Designing a two-helix minibinder against the flagellar protein FliJ

The target is FliJ from Motiliproteus, a protein of the flagellar export apparatus, and the sequence used here may be one domain of it. Every structure and every effect on binding below is an estimate from computed models, and none has been tested at the bench.

Target sequence: MKRSKRLRPVQHLAERRRKEAEQQLGAAQQQLLAEQQKLVQLEQYLADYQQSLLQTGRDGVAIDQLQRLQSFKHRLLDALAQQRRQIEFCRQLLDRAKQTWHQASGRERAMESLIDRAAQQEARDEEKLLQKQIDELAQSRRSRPRVDG

Starting design: MSALERARSYLRVVRQEVETLIRELRRRASSSSDSDLVRRIYRILRFFLRFLEEQVSSLARDAD

Co-folded model of the target and the binder:
């Protein structure tokens, strides 16, 4: 079996791995976007809540009620901090997916080049063999230039 | 305890806090001109609770 044909299963594996990496890259990009949108919503909720608390404090609210409202603000701040950590985690996953995609793409291109070069060399070798056979047939059918001595 | 069990427990606590705050705010608004402020706070509390509920739902789907 020719070297180029023996390499085709490896080429198909490289293509599959690049496609898998591409799918994972896309999923990581979509997840990061979704988490960023959640952060925007949380920031808006917190800003509105802080403004509302200032107005409530002006109305002479009982100290118990103000303390409970301020305590709940910490829940919004905690959610914000957690969301920022989640976004950083998603960025790291995206970076790793980009690296995997680059490596898989590079391996796929390298394998395609190797197979192309092998096939070209095989075609050249076959052409040389055929030409040699043609020359040998022509040589046996007609007199070679000879010096008779 | 799993991340999903921790999230569910957290959601339960926050839900109780939200319901208590809303009940107190409604008592205040029933007899005052502060209904717009109370309505704004009520809306924020509801949206945040929904946000947390969706986070828990997302964790539950990933666990499947």
């Amino acid at each position: 079996m020719k070297r180029s044909k023996r390499l085709r299963p490896v080429q198909h594996l490289a293509e599959r791995r690049r496609k898998e990496a591409e799918q994972q890259l896309g999923a990581a990009q979509q997840q990061l976007l979704a988490e960023q949108q959640k952060l925007v919503q949380l920031e808006q909720y917190l800003a509105d809540y802080q403004q509302s608390l200032l107005q409530t404090g002006r109305d002479g609210v009982a100290i118990d009620q103000l303390q409970r409202l301020q305590s709940f603000k910490h829940r919004l701040l905690d959610a914000l901090a957690q969301q920022r950590r989640q976004i950083e985690f998603c960025r790291q996953l995206l970076d790793r997916a980009k690296q995997t995609w680059h490596q898989a793409s590079g391996r796929e291109r390298a394998m395609e080049s190797l197979i192309d070069r092998a096939a070209q060399q095989e075609a050249r070798d076959e052409e040389k063999l055929l030409q040699k056979q043609i020359d040998e047939l022509a040589q046996s059918r007609r007199s070679r230039p000879r010096v008779d001595g | 305890m799993s991340a999903l069990e921790r999230a569910r427990s957290y959601l339960r606590v926050v839900r109780q806090e939200v319901e208590t705050l809303i009940r107190e705010l409604r008592r205040r608004a029933s007899s005052s001109s502060d209904s717009d402020l109370v309505r704004r706070i009520y809306r924020i509390l509801r949206f945040f609770l929904r946000f947390l509920e969706e986070q828990v739902s997302s964790l539950a789907r990933d666990a499947d």

The starting design is a 64-residue minibinder whose two helices lie against helical stretches of the target. In the model, binder helix 1 lines up Tyr10, Val14, Glu17, Val18, Leu21 and Glu24 along the target's Phe72, Arg75, Leu69 and Arg68. Glu17 and Glu24 form salt bridges with the target's Arg75 and Arg68. Binder helix 2 sets Leu37, Ile41, Ile44, Phe47, Phe48 and Phe51 against a strip running from the target's Thr56 back to Lys38, while Leu45 meets the target's Phe72. Arg40 and Gln55 add hydrogen bonds. In the loop between the helices, Asp34 sits near the target's Asp59, which carries the same charge. Each trial below changes the best design so far, which at first is this one.

1. Problem: Glu24 is on helix 1 and Leu45 on helix 2. Is the Glu24Gln + Leu45Ile variant predicted to be a stronger binder than the best design so far? Solution: No, it is predicted to be weaker, so the starting design stays the best. Glu24 makes a salt bridge with the target's Arg68. Gln24 replaces it with a hydrogen bond and packing on Arg68, and its backbone bonds to the target's Gln65. Ile45 still packs on the target's Phe72, but Val14 loses its contact there. One likely factor is that neutral Gln gives up the charge pairing with Arg68, though the two mutations are not separated.

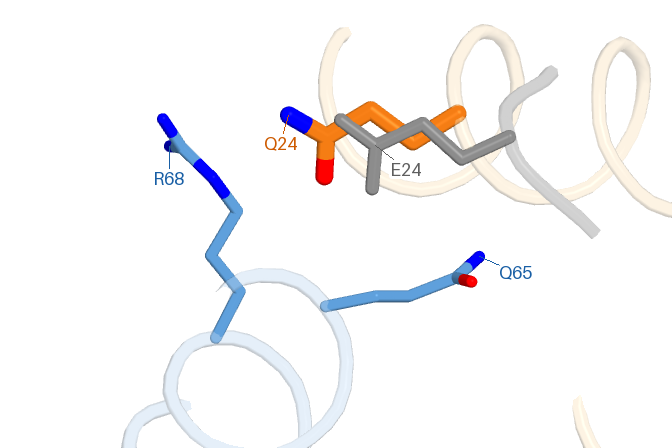
Close-up of Glu24Gln, with the old side chain gray, the new one orange and the target's Gln65 and Arg68 in blue. In every panel, a dashed line is a polar contact in that particular model; the discussion ignores those that don't recur across predictions.

2. Problem: Leu37 and Ile41 are neighbors on the inner face of helix 2. Does Leu37Ser + Ile41Arg confer improved predicted recognition of the target? Solution: No; recognition is predicted to worsen greatly, and the best design so far is unchanged. Leu37 packs on the target's Ser52, Gln55 and Thr56, and Ile41 packs on Ser52. With Ser and Arg in their places, the model no longer settles on a reliable arrangement, so there are no new contacts to interpret. Replacing two greasy side chains with a small polar one and a charged one probably strips this patch of its packing.

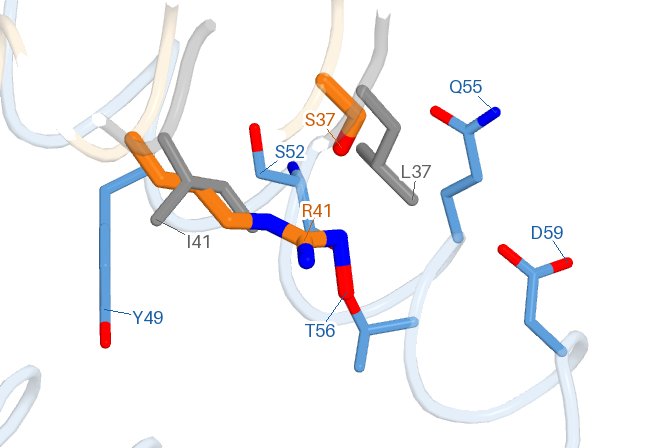
Close-up of Leu37Ser and Ile41Arg near the target's Tyr49, Ser52, Gln55, Thr56 and Asp59.

3. Problem: Glu17 sits mid-helix 1, and Leu45 faces it from helix 2. Tell me what Glu17Gln + Leu45Val does to predicted affinity for the target. Solution: It lowers it by a large margin, and the starting design remains the best. Glu17 packs on the target's Phe72 and forms a salt bridge with Arg75. Gln17 keeps only a hydrogen bond to Arg75. Val45 still packs on Phe72, but Val14 loses its contact there and Arg40 loses its hydrogen bond to the target's Gln55. The lost charge pairing with Arg75 may contribute, but Leu45Val cannot be ruled out.

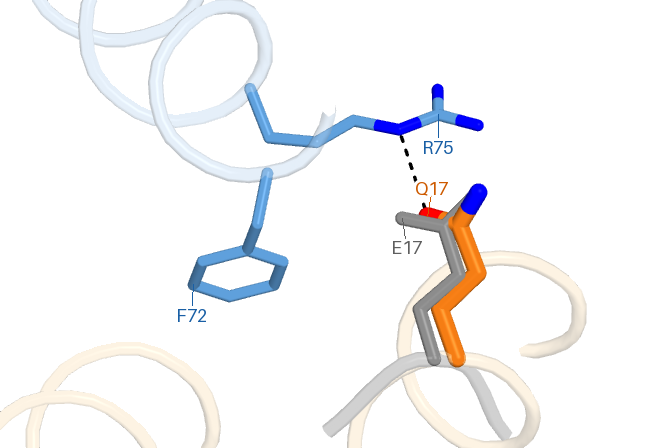
Close-up of Glu17Gln with the target's Phe72 and Arg75.

4. Problem: Glu24 and Arg28 lie one turn apart near the end of helix 1. Is the Glu24Ile + Arg28Val variant predicted to be a stronger binder than the best design so far? Solution: Yes, stronger; both mutations are carried forward in a new best design. Glu24 has its salt bridge with the target's Arg68, and Arg28 only grazes Val61. Ile24 gives up the salt bridge but packs on both Gln65 and Arg68, and Val28 packs properly on Val61. On helix 2, Phe47 gains the target's Gln41 and Leu42, while Phe48 lets go of Leu42. A fair inference is that greasy side chains suit this end of the helix, where Val61 offers a greasy partner.

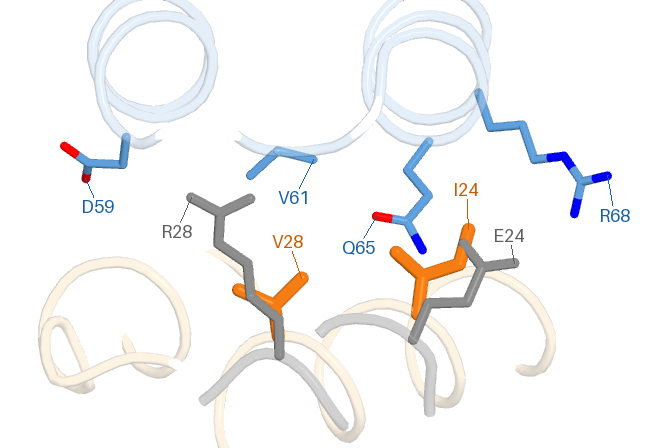
Close-up of Glu24Ile and Arg28Val with the target's Asp59, Val61, Gln65 and Arg68.

5. Problem: Glu17 is on helix 1 and Ile44 is central on helix 2. Does Glu17Asp + Ile44Tyr confer improved predicted recognition? Solution: No; recognition worsens severely in the prediction, and the design from trial 4 stays the best. Glu17 pairs with the target's Arg75 and packs on Phe72, while Ile44 packs on Tyr45, Asp48 and Tyr49. The variant's placement is too uncertain to read contacts from. Asp keeps the charge on a shorter side chain, and Tyr is much bulkier than Ile; either change could disturb the fit.

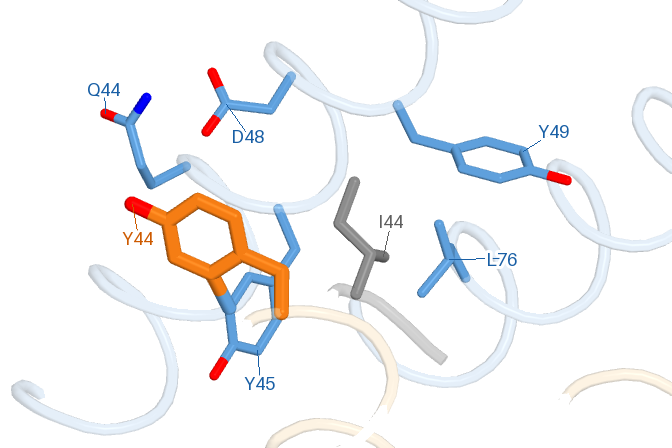
Close-up of Ile44Tyr with the target's Gln44, Tyr45, Asp48, Tyr49 and Leu76.

6. Problem: Arg6 is near the start of helix 1, with no steady contact to the target, and Ile44 is on helix 2. Tell me what Arg6Glu + Ile44Thr does to predicted affinity. Solution: It raises it, and both mutations join the best design so far. Glu6 also makes no steady contact. Ile44 packs on the target's Tyr45, Asp48 and Tyr49; Thr44 keeps the two tyrosines, drops Asp48 and picks up Leu76. Arg40 moves its hydrogen bond from the target's Gln55 to Gln51. Perhaps the smaller Thr lets the helices settle more snugly here, but the share owed to Arg6Glu is unknown.

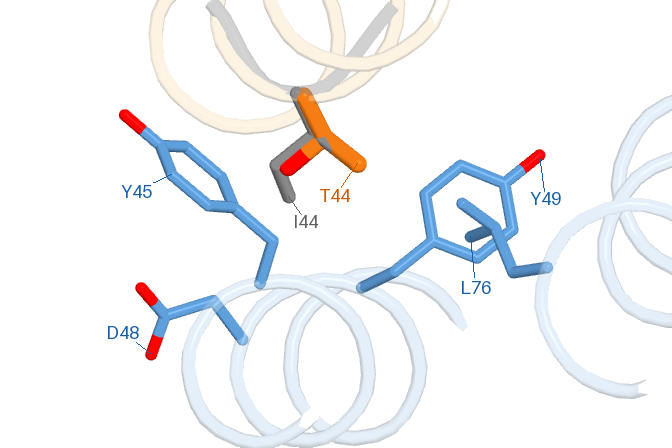
Close-up of Ile44Thr with the target's Tyr45, Asp48, Tyr49 and Leu76.

7. Problem: Tyr10 is on helix 1 and Gln55 is toward the end of helix 2. Is the Tyr10Phe + Gln55Glu variant predicted to bind more strongly than the best design so far? Solution: No, it is predicted to be far weaker, and the design from trial 6 is kept. Phe10 packs on the target's Arg75 just as Tyr10 does. Gln55 merely grazes Gln83, whereas Glu55 gains a salt bridge with Lys38. Arg40 loses its hydrogen bond to Gln51. These contacts do not account for so large a drop.

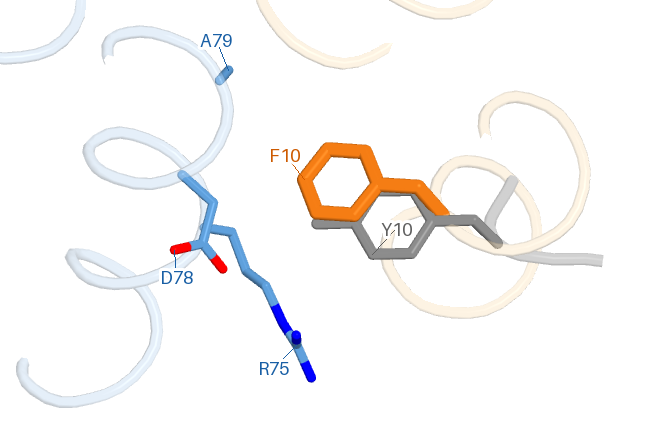
Close-up of Tyr10Phe with the target's Arg75, Asp78 and Ala79.

8. Problem: Tyr10 comes up again, this time with Tyr42, a helix 2 residue that has no steady contact with the target. Does Tyr10Phe + Tyr42Ile confer improved predicted recognition? Solution: No; recognition is predicted to be much worse, and the best design so far stands. Phe10 again keeps its packing on the target's Arg75, and Ile42 touches nothing steadily. Elsewhere, Leu25, Asp34 and Leu45 gain packing on Leu69, Asp59 and Tyr49, while Ile24 loses Arg68, Phe47 loses Gln41 and Arg40 loses its bond to Gln51. Tyr10Phe removes only a hydroxyl, and the contacts do not show why the result is so poor.

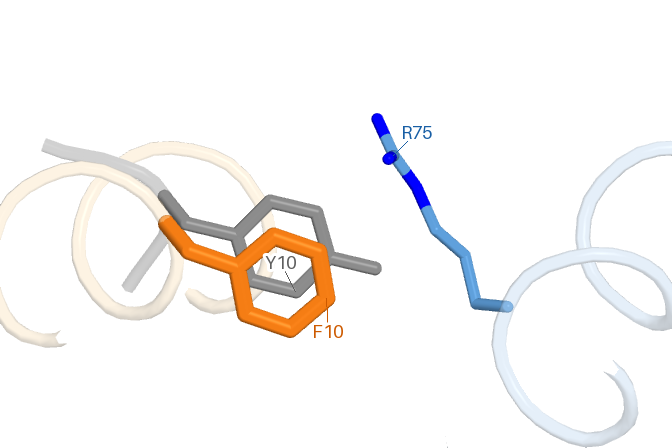
Close-up of Tyr10Phe with the target's Arg75.

9. Problem: Phe47 and Gln55 both lie on helix 2. Tell me what Phe47Lys + Gln55Glu does to predicted affinity. Solution: It leaves it about unchanged, so the best design so far is retained. Phe47 packs on the target's Gln41, Leu42 and Tyr45; Lys47 keeps only Tyr45. Glu55 packs on Lys38 and forms a salt bridge with it, where Gln55 barely meets Gln83. Nearby contacts reshuffle: Phe48 regains Leu42, Leu45 gains Tyr49, Ile41 loses Tyr49, Ile24 loses Arg68, and Arg40 swaps Gln51 for Gln55. The new charge pairing may offset the lost aromatic packing.

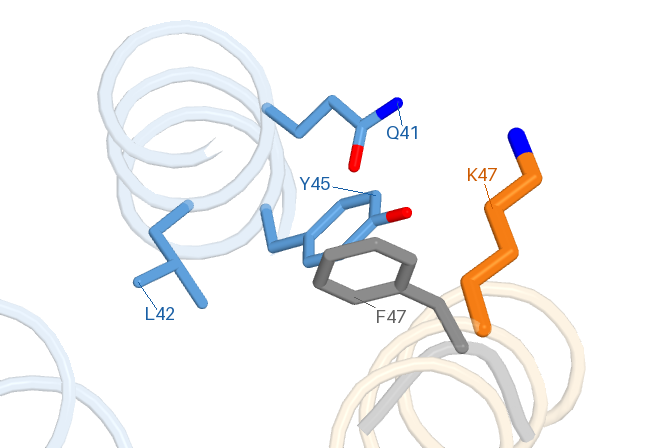
Close-up of Phe47Lys with the target's Gln41, Leu42 and Tyr45.

10. Problem: Val18 on helix 1 and Phe48 on helix 2 both reach the target's Phe72. Is the Val18Phe + Phe48His variant a stronger predicted binder? Solution: No, far weaker, and nothing is carried forward. Val18 packs on Phe72 alone, while Phe48 covers Phe72, Arg75, Leu76 and Ala79. The model cannot place the variant with confidence. A likely reason is that one site gains bulk while the other swaps a greasy ring for a more polar one.

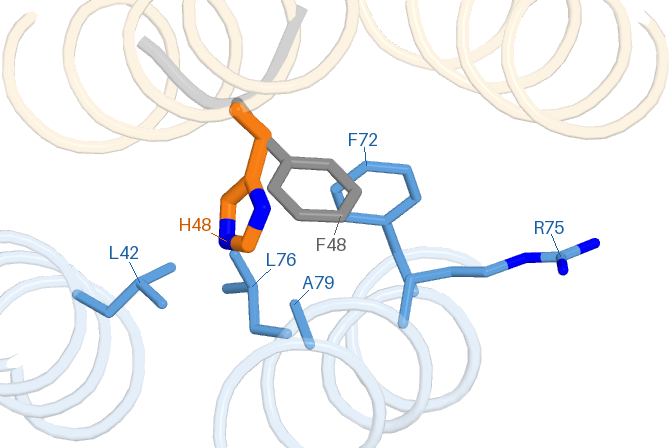
Close-up of Phe48His, laid onto the earlier design's pose, with the target's Leu42, Phe72, Arg75, Leu76 and Ala79.

11. Problem: Arg40 and Phe47 are two turns apart on helix 2. Does Arg40Gln + Phe47Val confer improved predicted recognition of the target? Solution: No; it worsens recognition markedly in the prediction, and the best design so far holds. Arg40 forms a salt bridge with the target's Asp48 and a hydrogen bond to Gln51, and Phe47 packs on Gln41, Leu42 and Tyr45. No dependable pose emerges for Gln40 and Val47. Neutral Gln cannot pair with Asp48 by charge, which may matter, but the smaller Val47 could be as much to blame.

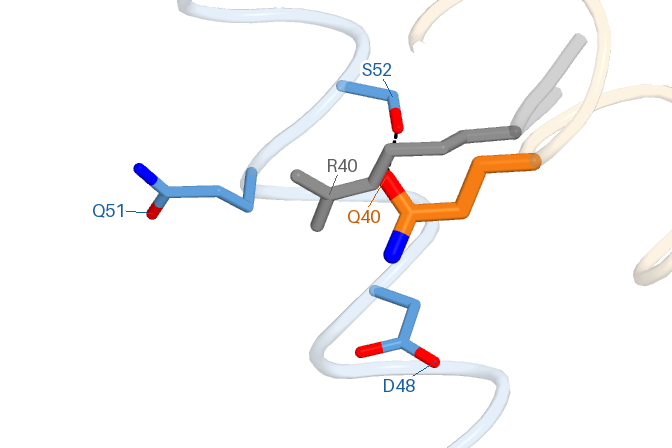
Close-up of Arg40Gln with the target's Asp48, Gln51 and Ser52.

12. Problem: Glu17 on helix 1 and Thr44 on helix 2 both change to the same residue. Tell me what Glu17Lys + Thr44Lys does to predicted affinity. Solution: It lowers it drastically, and the best design so far is untouched. Glu17 pairs with the target's Arg75 and packs on Phe72; Thr44 packs on Tyr45, Tyr49 and Leu76. The variant has no trustworthy placement. Lys17 would bring a positive charge toward positive Arg75, a plausible source of trouble, though Thr44Lys is not cleared.

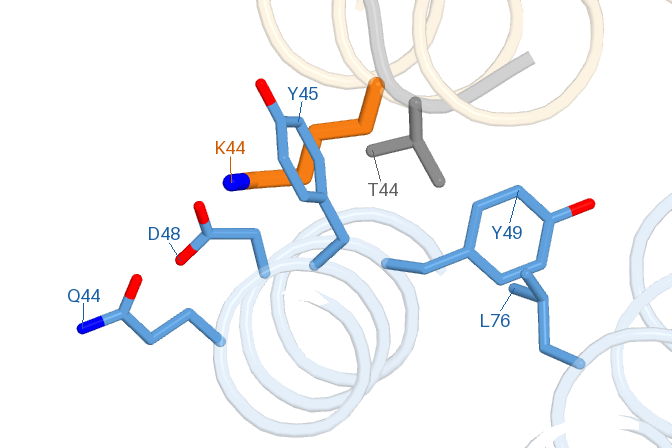
Close-up of Thr44Lys, laid onto the earlier design's pose, with the target's Gln44, Tyr45, Asp48, Tyr49 and Leu76.

13. Problem: Glu17 and Arg40 are the binder's two salt-bridging residues at this stage. Is the Glu17Met + Arg40Leu variant predicted to outbind the best design so far? Solution: No, it is predicted to be much weaker, and the best design so far remains. Glu17 pairs with the target's Arg75, and Arg40 with Asp48 while also bonding to Gln51. Met and Leu can do neither, and the modelled complex loses its definition. Losing both charge pairs at once is the likely problem, though their separate shares are unknown.

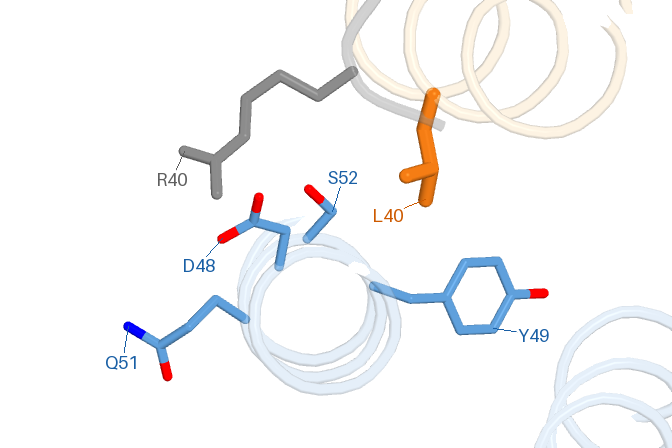
Close-up of Arg40Leu with the target's Asp48, Tyr49, Gln51 and Ser52.

14. Problem: Val18 is on helix 1 and Phe51 near the end of helix 2. Does Val18Ile + Phe51Ile confer improved predicted recognition? Solution: No; recognition is predicted to fall sharply, and the best design so far does not change. Ile18 packs on the target's Phe72 as Val18 does. Phe51 packs on Lys38 and Leu42, but Ile51 only brushes Leu42, and Arg40 loses its hydrogen bond to Gln51. The smaller, non-aromatic Ile51 probably covers too little of the target, though Val18Ile may also play a part.

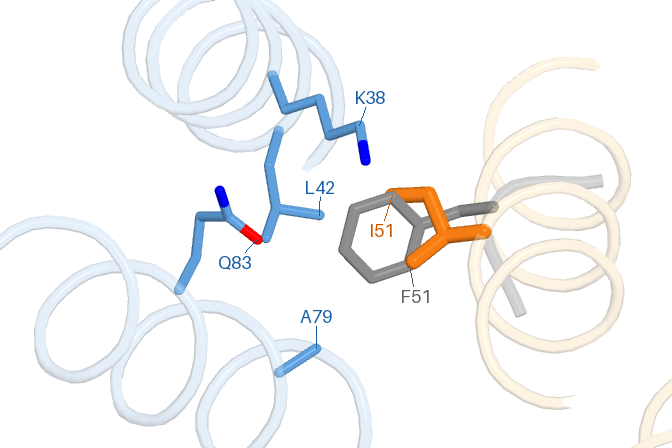
Close-up of Phe51Ile with the target's Lys38, Leu42, Ala79 and Gln83.

15. Problem: Glu17 is on helix 1, and Asp34 is in the loop, close to the target's like-charged Asp59. Tell me what Glu17Arg + Asp34Ser does to predicted affinity. Solution: It lowers it heavily, and the best design so far is kept. Ser34 removes the like charge near Asp59, yet the variant as a whole has no well-defined pose. Glu17 had packed on the target's Phe72 and paired with Arg75; Arg17 puts like charge there instead, which probably hurts.

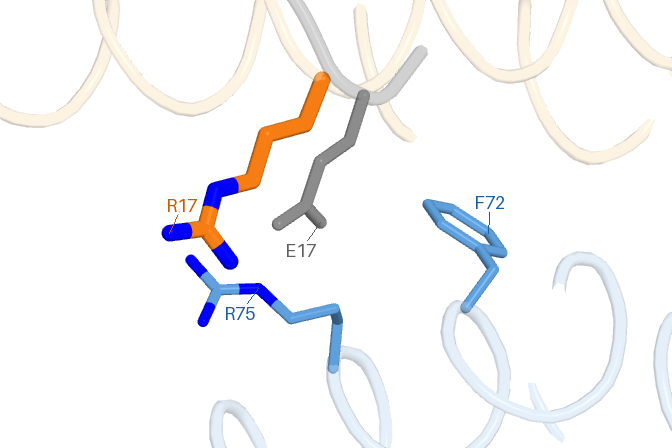
Close-up of Glu17Arg with the target's Phe72 and Arg75.

16. Problem: Arg27 on helix 1 and Gln55 on helix 2 make only passing contact with the target. Is the Arg27Tyr + Gln55Lys variant predicted to be a stronger binder? Solution: No, about equivalent, so the best design so far stays in place. Tyr27 grazes the target's Gln65 much as Arg27 does, and Lys55 grazes Gln82 as well as Gln83. Arg40 loses its hydrogen bond to Gln51. Both sites appear to be at the margin of the interface, which would explain the small effect.

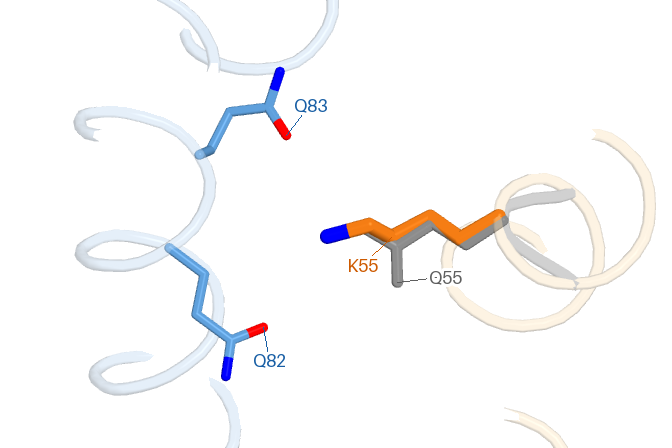
Close-up of Gln55Lys with the target's Gln82 and Gln83.

17. Problem: Leu21 is at the center of helix 1, and Leu37 is near the start of helix 2. Does Leu21Tyr + Leu37Thr confer improved predicted recognition? Solution: No; recognition is predicted to worsen, and the best design so far carries on. Tyr21 still packs on the target's Arg68, Leu69 and Phe72. Thr37 keeps Ser52 but loses Gln55 and Thr56. Tyr10 also loses Arg75, Ile24 loses Arg68, and Arg40 trades Gln51 for Ser52. The smaller, more polar Thr37 may anchor its end less well, though bulkier Tyr21 could be shifting its neighbors.

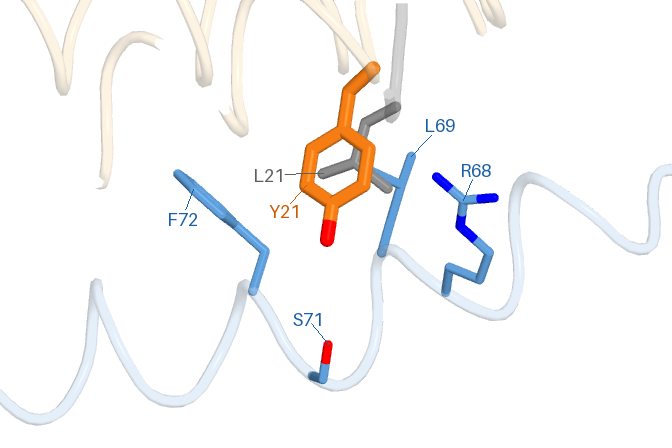
Close-up of Leu21Tyr with the target's Arg68, Leu69, Ser71 and Phe72.

18. Problem: Leu21 returns, now with the loop residue Asp34. Tell me what Leu21Gln + Asp34Asn does to predicted affinity. Solution: It lowers it strongly, and the best design so far is unchanged. Leu21 packs on the target's Arg68, Leu69 and Phe72. Gln21 keeps Leu69, and its side chain bonds to the backbone of Arg68, but the packing on Phe72 is gone. Asn34 relieves the like charge and lightly touches Asp59. A polar side chain in a greasy spot is the likelier cause, though the pair is not separated.

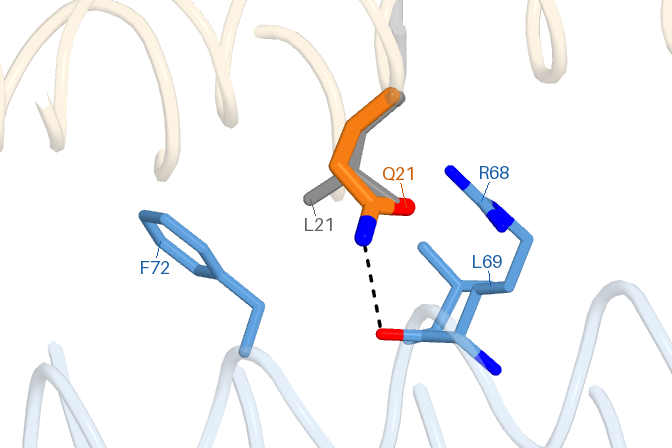
Close-up of Leu21Gln with the target's Arg68, Leu69 and Phe72.

19. Problem: Ile24 is on helix 1, and Arg43 is on helix 2, lightly touching the target's Tyr45 and Asp48. Is the Ile24Arg + Arg43Leu variant a stronger predicted binder than the best design so far? Solution: No, weaker, and neither mutation is kept. Arg24 still packs on the target's Gln65 and Arg68 but brings like charge to Arg68, a probable penalty. Leu43 has no steady contact. Ile41 gains Leu69, Phe48 gains Leu42 and Gln55 bonds to Lys38, while Phe47 loses Gln41 and Leu42 and Arg40 loses its bond to Gln51.

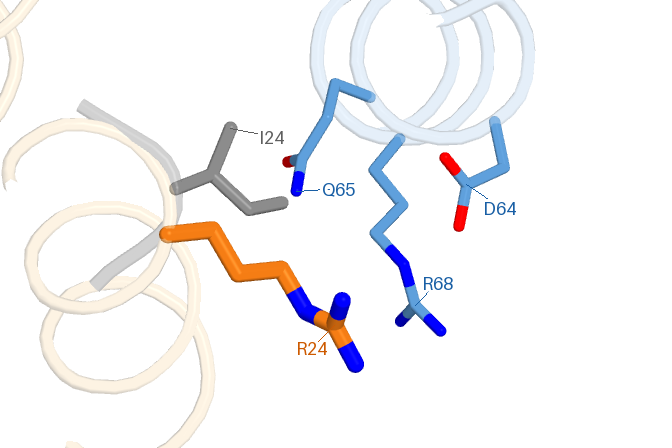
Close-up of Ile24Arg with the target's Asp64, Gln65 and Arg68.

The overall best is therefore the design from trial 6, which carries Glu24Ile + Arg28Val and Arg6Glu + Ile44Thr. It is predicted to bind far better than the starting design, with a confidently modelled interface.

Final design: MSALEEARSYLRVVRQEVETLIRILRRVASSSSDSDLVRRIYRTLRFFLRFLEEQVSSLARDAD

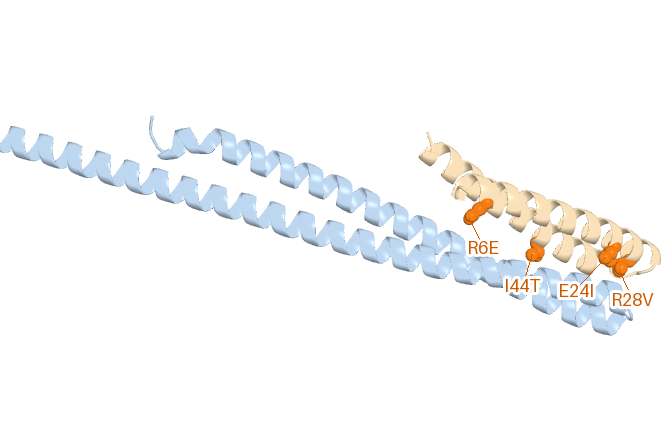
The whole final complex, with the target pale blue, the binder pale orange and the side chains that differ from the start shown as orange spheres.

What does this target want from a binder? The predictions favor a greasy stripe on helix 1, with Val18 and Leu21 against the target's Phe72 and Leu69, continued by Ile24 and Val28 toward Val61. At position 24, Ile came with a gain, while Gln and Arg came with losses. Within that stripe they favor Glu17, facing Arg75: Gln, Asp, Lys, Met and Arg were all much worse there, though always alongside another mutation. Tyr10 also looks worth keeping, since both variants with Phe fell far, for reasons the contacts leave open.

On helix 2, the predictions favor greasy Leu37 and Ile41 near the target's Ser52, and aromatic Phe48 and Phe51 over Phe72, Leu76, Leu42 and Lys38. Arg40 suits Asp48 and Gln51, and both neutral replacements came with large losses. Position 44 appears to want something small such as Thr beside the two target tyrosines, not Tyr or Lys. Position 47 is less clear, because Lys was tolerated next to Gln55Glu while Val failed next to Arg40Gln. Position 55 looks forgiving.

What to avoid is positive charge facing Arg68 or Arg75, and polar side chains where the target offers Phe72 or Leu69. Removing the like charge at Asp34 brought no rescue in either variant that tried it. Because every trial paired two mutations, these remain leanings about single positions and not proofs.